Nanobody substitutions at an acidic face of an HPt domain

Target, an HPt domain-containing protein from Sediminimonas (possibly one domain of it): MVQKKPDITAEQDAILERALAPVRARFIEAIEGHILSFEALRREARNGHSSKESLKEIGQLAHKIAGIAGSVGYEEIGEAASTVERRVLECEASALDDGDRLASVDEVLEPLLELLEMKLDD

Starting nanobody: QVQLQESGGGVVGPGGSLRLACAFSGRTSRRHNNAWFRQTPGEERDFVAAIKYIRFKTSYGDFVEGRFTITRDNAKNTVNLQMNFLKPEDTADYYCAAVRKKSSGWEPIYWGQGTQVTVSS

Predicted complex (target, then binder):
Amino acid sequence: MVQKKPDITAEQDAILERALAPVRARFIEAIEGHILSFEALRREARNGHSSKESLKEIGQLAHKIAGIAGSVGYEEIGEAASTVERRVLECEASALDDGDRLASVDEVLEPLLELLEMKLDD
Amino acid sequence: QVQLQESGGGVVGPGGSLRLACAFSGRTSRRHNNAWFRQTPGEERDFVAAIKYIRFKTSYGDFVEGRFTITRDNAKNTVNLQMNFLKPEDTADYYCAAVRKKSSGWEPIYWGQGTQVTVSS
């Protein structure tokens, strides 16, 4: 006997989307603040007074973004944020001077900023 | 609510320059993108230039052809439009606006009262 079952996958997807929607909304609401924080930290790092700490804070913020972005369906943002965090950790372990560390982090930070800005625009 | 006040319009000869200023104030004035539009009598308002409050990215109408520069000074709560190499075709009322970025372009939210620019031949 072939039983006609409801489409449980569609129902489970709807339940999951309902649970994730508030998290996604909060993530979107935070994007402006994230961009402003990265810009301020990058500016502080260029100033040279506390560039090692500013780069560490960039990595910490990127870690936070990476932890949330993938779970709410923003995989490209999550990957870009993870790359920023990884680059900061690599620079912390390197013998590079502060200027070279900043340039190395900035190389991967700029793509993340562009992705965040694109999400903010819509 | 944002309030916008334009200044700097006037009369100039072809090839001349003018600098328009837009002072903005209000509860959330720093969190709006800004734009300039222009209008000739009987026409719809044409997009001139916009500047985002985040990262200060700019965009320009095609007719600008590199002649105008929009800037924003958050310390002074102003947006400026530097207009160089002015042509008679640039004669219009120029309006500052607070705008929202949309996929179809820039959506005005608040308008200033306008300032007249006349490029006499």

The site is mostly helical. Target residues E32, E39, E110, E114, E117, D121 and D122 make it acidic, I35, L36, L113, M118 and L120 supply hydrophobic surface, and R42 adds a positive charge. Numbering runs sequentially along each chain, with no antibody scheme. Nothing here has been assayed: all structures and effects on binding are model predictions. Each step alters the parent, the best nanobody so far.

1. Q: Binder R55, in CDR2, lies against target I35, E39 and L113 and forms salt bridges with E39, E110, E114 and E117, close to R42. S103, in CDR3, has no steady contact. What do R55→Y and S103→N do to engagement? A: They probably weaken it. The model cannot place the variant reliably. A neutral tyrosine cannot replace arginine's salt bridges, a likely cost.

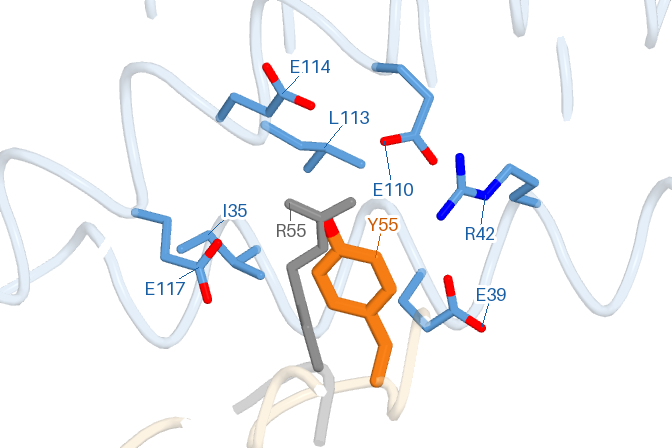
R55→Y among target I35, E39, E110, L113 and E117, with the old side chain gray, the new one orange and target residues blue. Throughout, dashed lines are the polar contacts of just the one model drawn; a bond that most other predictions lack is treated as absent in the text.

2. Q: Binder R31, in CDR1, grazes target E32, while R55 reaches into the glutamate cluster. After R31→E and R55→I, how well does the nanobody bind? A: Probably far less well, and its placement is uncertain. Removing positive charge while adding a carboxylate plausibly suits this acidic face poorly.

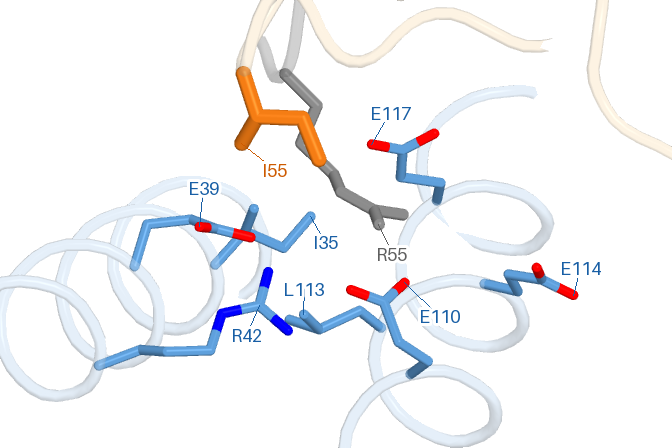
R55→I beside target I35, E39, E110 and E117.

3. Q: Binder I54 rests against target I35, L36 and E117, next to R55 and its salt bridges. Would I54→T with R55→I tighten or loosen the grip? A: Loosen it, the model predicts, without settling on a binding position. Threonine offers the hydrophobic patch less to cover it and isoleucine has no charge, so either could be responsible.

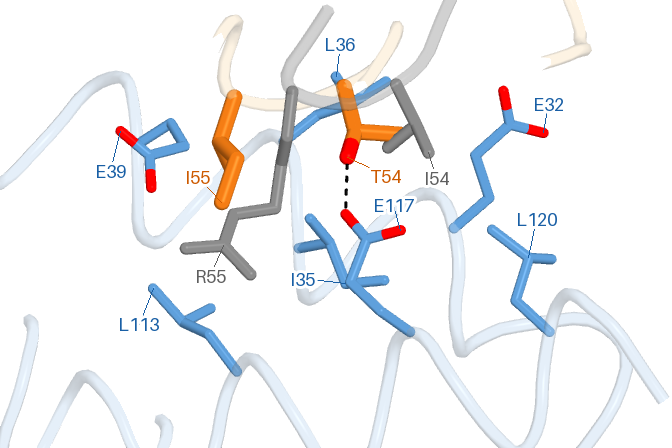
I54→T and R55→I near target I35, L36, E39 and E117.

4. Q: Binder Y53 leans on target E32 and hydrogen-bonds to it, while R55 pairs with the glutamates. Do Y53→L and R55→M improve binding? A: No, a large regression is predicted, with no dependable pose. Leucine lacks tyrosine's ring and hydroxyl, and methionine has much of arginine's reach without its charge. Both losses may count.

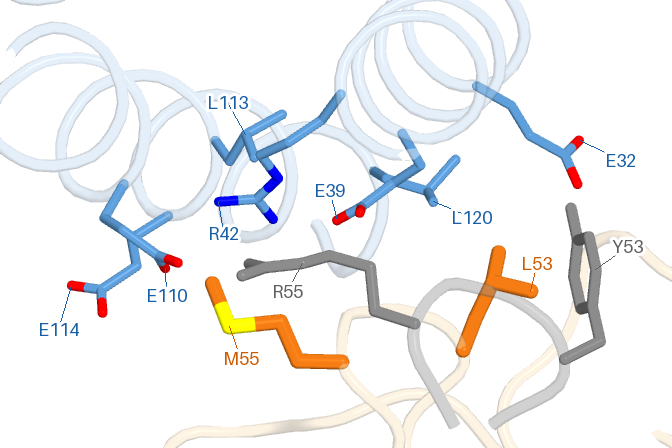
Y53→L and R55→M near target E32, E39, L113 and L120.

5. Q: Binder Y53 contacts target E32, and K57 forms salt bridges with E114 and E117. If we introduce Y53→W and K57→R, should we expect improvement? A: No, expect no meaningful change, so the parent stays. W53 lies against target E32 and L120, and R57 pairs with E110 and E114. Binder N33 gains a hydrogen bond to target D121, but R55 loses its bridge to E114. The gains and losses may cancel.

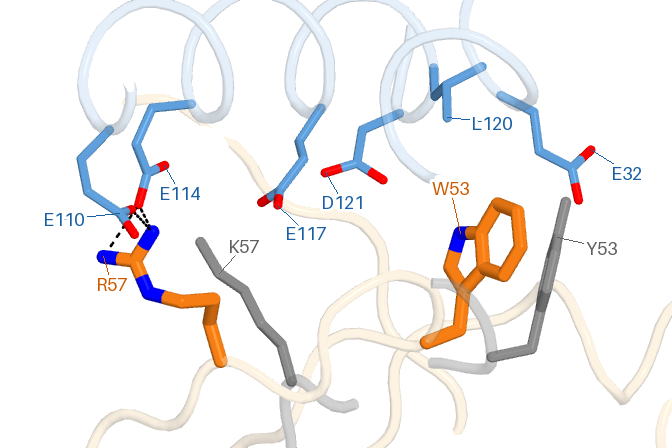
Y53→W and K57→R with target E32, E110, E114 and L120.

6. Q: Binder I54 covers target I35 and L36, and S103 has no regular partner. True or false: I54→N with S103→G would outperform the parent. A: False, it is predicted to bind far worse, and no convincing complex emerges. A polar amide is probably a poor cover for those hydrocarbon side chains, though glycine could also loosen CDR3.

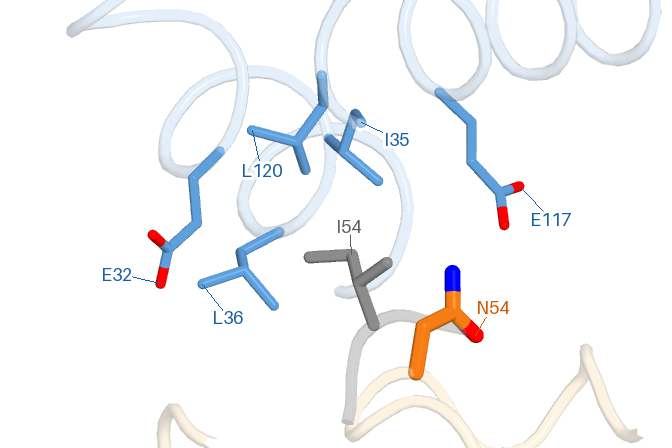
I54→N, overlaid on the parent's pose, beside target I35, L36 and E117.

7. Q: Binder R55 bridges target E39, E110, E114 and E117, while S103 makes no lasting contact. Predict the consequence of R55→M and S103→D. A: Probably much weaker engagement, with the pose unresolved. As in step 2, the nanobody loses a positive charge and gains a negative one, which the acidic surface likely disfavors.

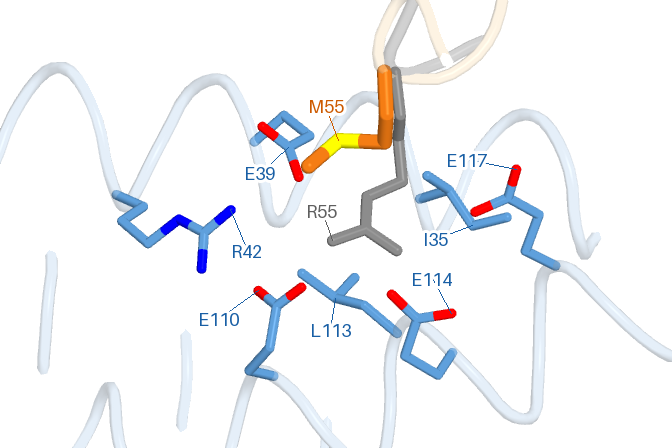
R55→M, overlaid on the parent's pose, among target E39, E110, E114 and E117.

8. Q: Binder Y53 hydrogen-bonds to target E32, and I54 touches I35, L36 and E117. After Y53→W and I54→L, how well does the nanobody bind? A: Probably better, and this becomes the parent. W53 meets target L120 and hydrogen-bonds to D121, while L54 fits against E32, I35 and L36. Binder N33 gains a hydrogen bond to target D121, and K101 reaches M118. Binder K57 trades its bridge to E117 for E110, and K52 loses its bridge to D121. A larger ring beside a differently branched hydrophobe may fit the patch better, but neither is tested alone.

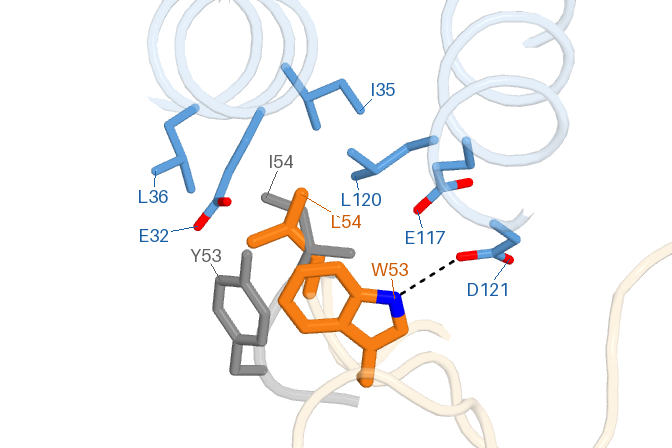
Y53→W and I54→L with target E32, I35, L36, L120 and D121.

9. Q: Binder L54 sits against target E32, I35 and L36, and R55 now bridges E39, E110 and E117. Would L54→D with R55→L tighten or loosen the grip? A: Loosen it greatly, by prediction, leaving no reliable pose. Aspartate would bring negative charge to a hydrophobic patch bordered by glutamates, just as the neighboring positive charge disappears.

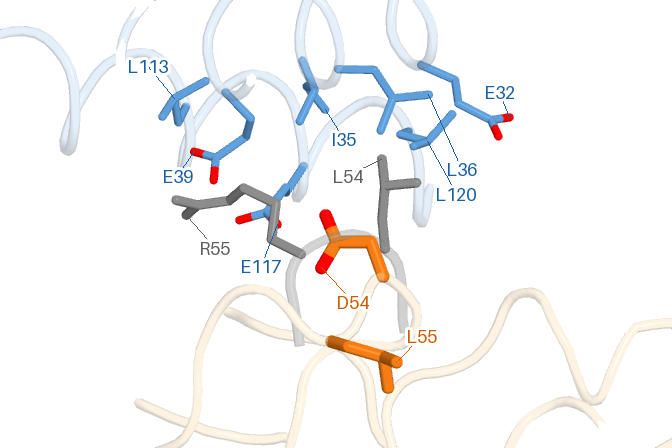
L54→D and R55→L, overlaid on the parent's pose, near target I35, L36, E39 and E117.

10. Q: Binder L54 covers target I35 and L36, beside R55 in the glutamate cluster. Does the variant with L54→N and R55→H bind better? A: No, the model predicts a steep decline and cannot position it with confidence. Asparagine is polar, and histidine is shorter than arginine and mostly uncharged, so both hydrophobic contact and charge pairing probably suffer.

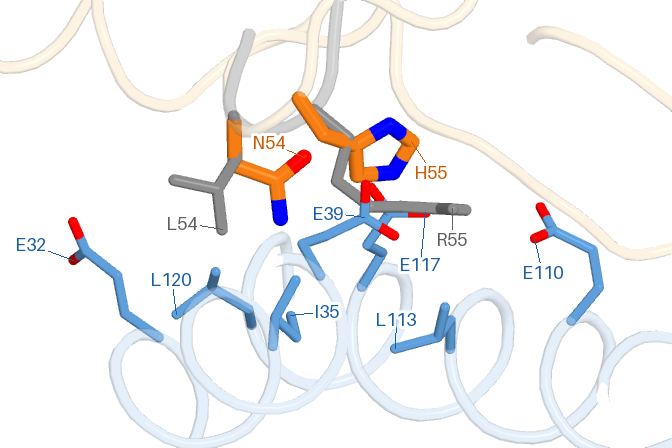
L54→N and R55→H, overlaid on the parent's pose, near target I35, E39, E110 and E117.

11. Q: Binder K52 forms a salt bridge with target E117, and L54 contacts E32, I35 and L36. Should we expect K52→Q and L54→R to help? A: No, expect a large decline. The pose is uncertain although binder R55 remains. Even on an acidic target, a long, charged side chain may be unwelcome over I35 and L36. The glutamine's share is unknown.

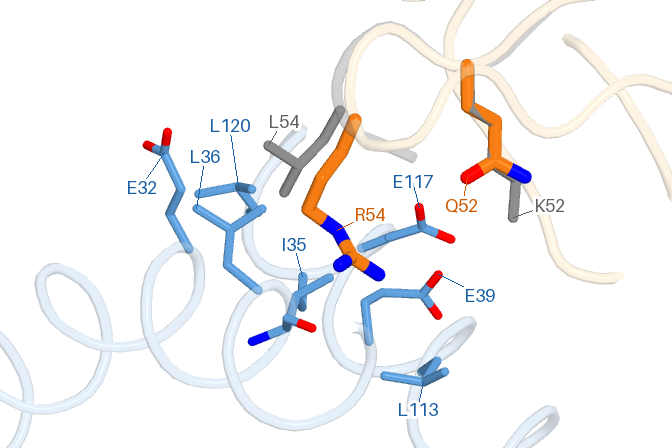
K52→Q and L54→R, overlaid on the parent's pose, near target I35, L36 and E117.

12. Q: Binder K52 pairs with target E117, and S103 now brushes M118. True or false: K52→R with S103→T would outperform the parent. A: False, a tie is predicted, and neither is kept. R52 bridges target E114 as well as E117, T103 still only brushes M118, and binder R100 hydrogen-bonds to the backbone of D121. These added contacts bring no evident benefit.

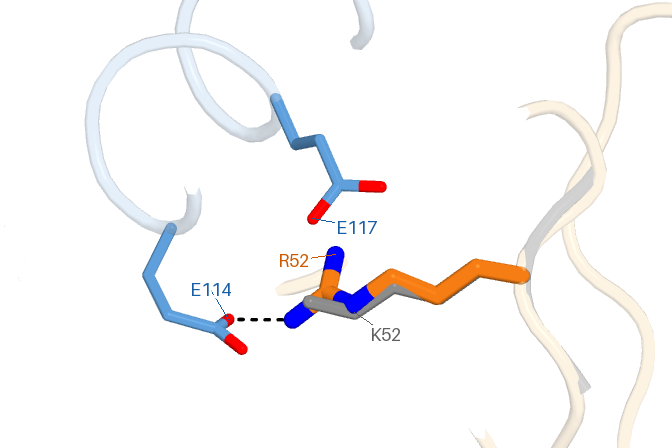
K52→R beside target E114 and E117.

13. Q: Binder K52 bridges target E117, and R100 lightly touches D121 and D122. What do K52→L and R100→M do to engagement? A: Probably little, so the parent stands. L52 rests on target E117, and M100 on D121. Binder K101 gains contact with target E114 and a backbone hydrogen bond to D121, while W53 loses its bond to D121. The charges at 52 and 100 seem dispensable, perhaps because other contacts compensate.

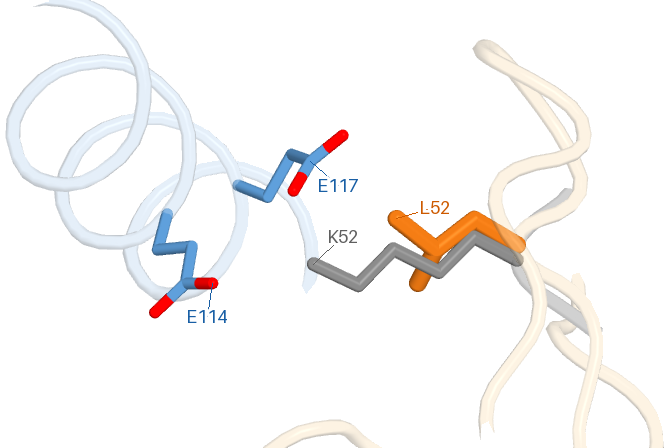
K52→L beside target E114 and E117.

14. Q: Binder T28, in CDR1, has no steady contact, and K52 pairs with target E117. After T28→D and K52→T, how well does the nanobody bind? A: Probably better, and both carry forward. T52 hydrogen-bonds to target E117, while D28 makes no regular contact. Binder W53 gains contact with target E32, K101 with E114, and R100 bonds to the backbone of D121. A shorter residue at 52 may let the loops settle closer, though a contribution from D28 cannot be excluded.

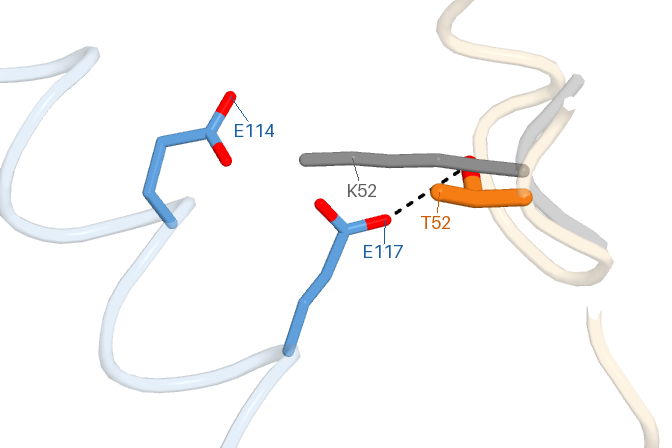
K52→T beside target E114 and E117.

15. Q: Binder H32 has no consistent partner, and S103 now lies against target M118. Would H32→K with S103→G tighten or loosen the grip? A: Likely loosen it. K32 finds no steady partner either, and G103 only skims target M118. Binder R100 and K101 lose their hydrogen bonds to target D121, and K101 loses contact with E114. Glycine may make CDR3 too flexible, or the lysine may disturb it indirectly.

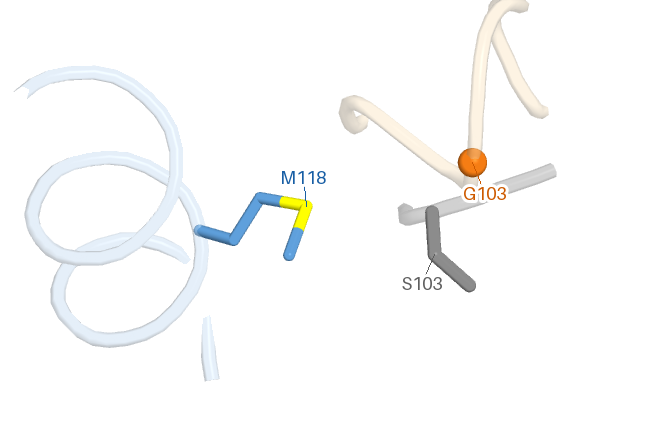
S103→G beside target M118.

16. Q: Binder R55 bridges target E39, E110 and E117 and touches I35 and L113, while K102 grazes M118 and D122. Do R55→H and K102→R improve binding? A: No, a regression is predicted. H55 contacts only target E39, and binder R100 loses its bond to the D121 backbone. New salt bridges from R102 to target D122 and from K57 to E117 apparently cannot replace what R55 supplies.

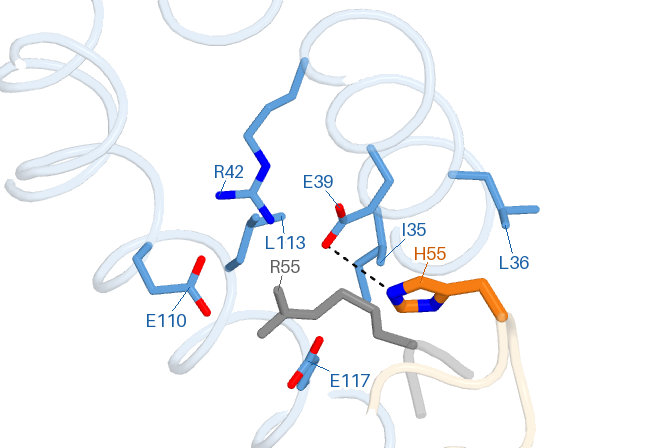
R55→H among target I35, E39, E110, L113 and E117.

17. Q: Binder W53 lies against target E32 and L120, and L54 against E32, I35 and L36. If we introduce W53→I and L54→K, should we expect improvement? A: No, expect a sharp decline, with no trustworthy pose. Isoleucine lacks the broad ring and lysine puts charge over hydrophobic residues, so both probably spoil the fit.

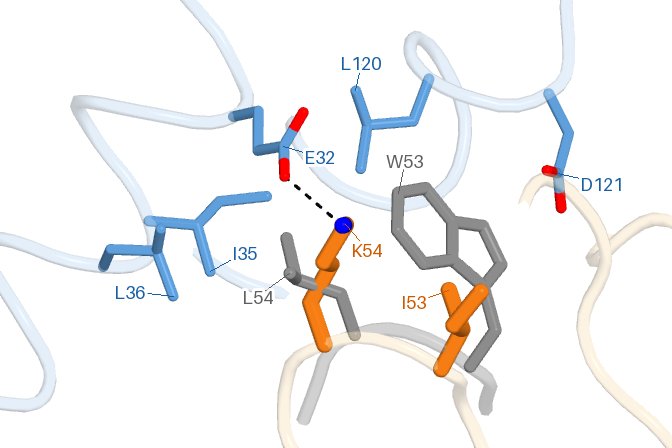
W53→I and L54→K near target E32, I35, L36 and L120.

18. Q: Binder N33 hydrogen-bonds to target D121, and R55 bridges E39, E110 and E117. True or false: N33→H with R55→L would outperform the parent. A: False, it is predicted to fall far short. H33 keeps the bond to target D121 and touches E117. L55 still contacts target I35, E39, L113 and E117, and adds a backbone hydrogen bond to E117, but the salt bridges are gone. Binder K101 also loses its bridge to target E114, and R100 its bond to D121. Filling the space at 55 seems insufficient without the charge.

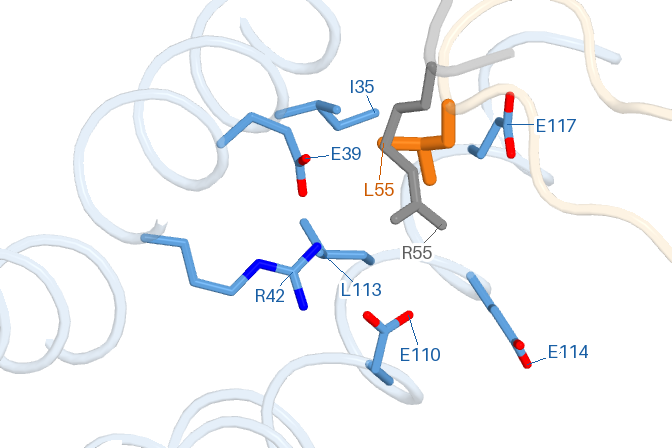
R55→L among target I35, E39, E110, L113 and E117.

The best design comes from step 14 and carries T28→D, K52→T, Y53→W and I54→L. It is predicted to bind far better than the start, with moderate confidence in the modelled interface.

Final nanobody: QVQLQESGGGVVGPGGSLRLACAFSGRDSRRHNNAWFRQTPGEERDFVAAITWLRFKTSYGDFVEGRFTITRDNAKNTVNLQMNFLKPEDTADYYCAAVRKKSSGWEPIYWGQGTQVTVSS

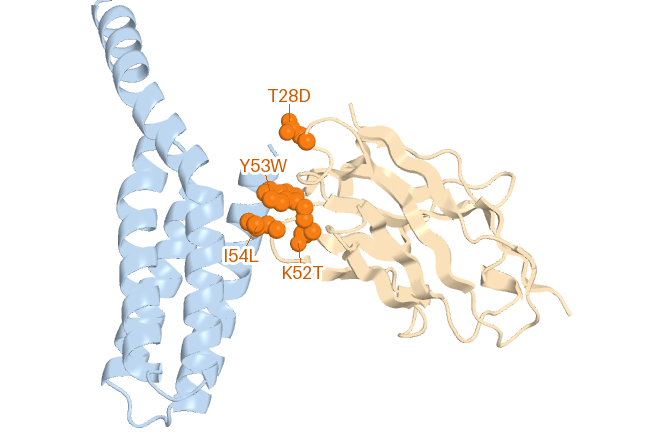
The final complex, with the target pale blue, the binder pale orange and side chains that differ from the start as orange spheres.

What does this target want? The predictions favor a CDR2 that sets hydrophobic side chains beside a long, positively charged one. Binder R55 reaches across target I35 and L113 to E39, E110 and E117, despite nearby R42. Every variant replacing it fares worse, although each also carries another substitution. Position 54 favors a hydrophobe such as leucine over target I35 and L36, and 53 an aromatic such as tryptophan against E32 and L120. Position 52 needs no charge, and threonine can hydrogen-bond to target E117.

Around this core, binder R31 and K57 pair with target E32 and E110, and N33 and R100 hydrogen-bond to D121. Binder K101 engages target E114, M118 and D121, and S103 rests on M118. The predictions argue against losing arginine at 55 or placing polar or charged residues at 54, and more tentatively against aliphatic residues at 53 or glycine at 103. Extra salt bridges around the edge do not by themselves promise better predicted binding.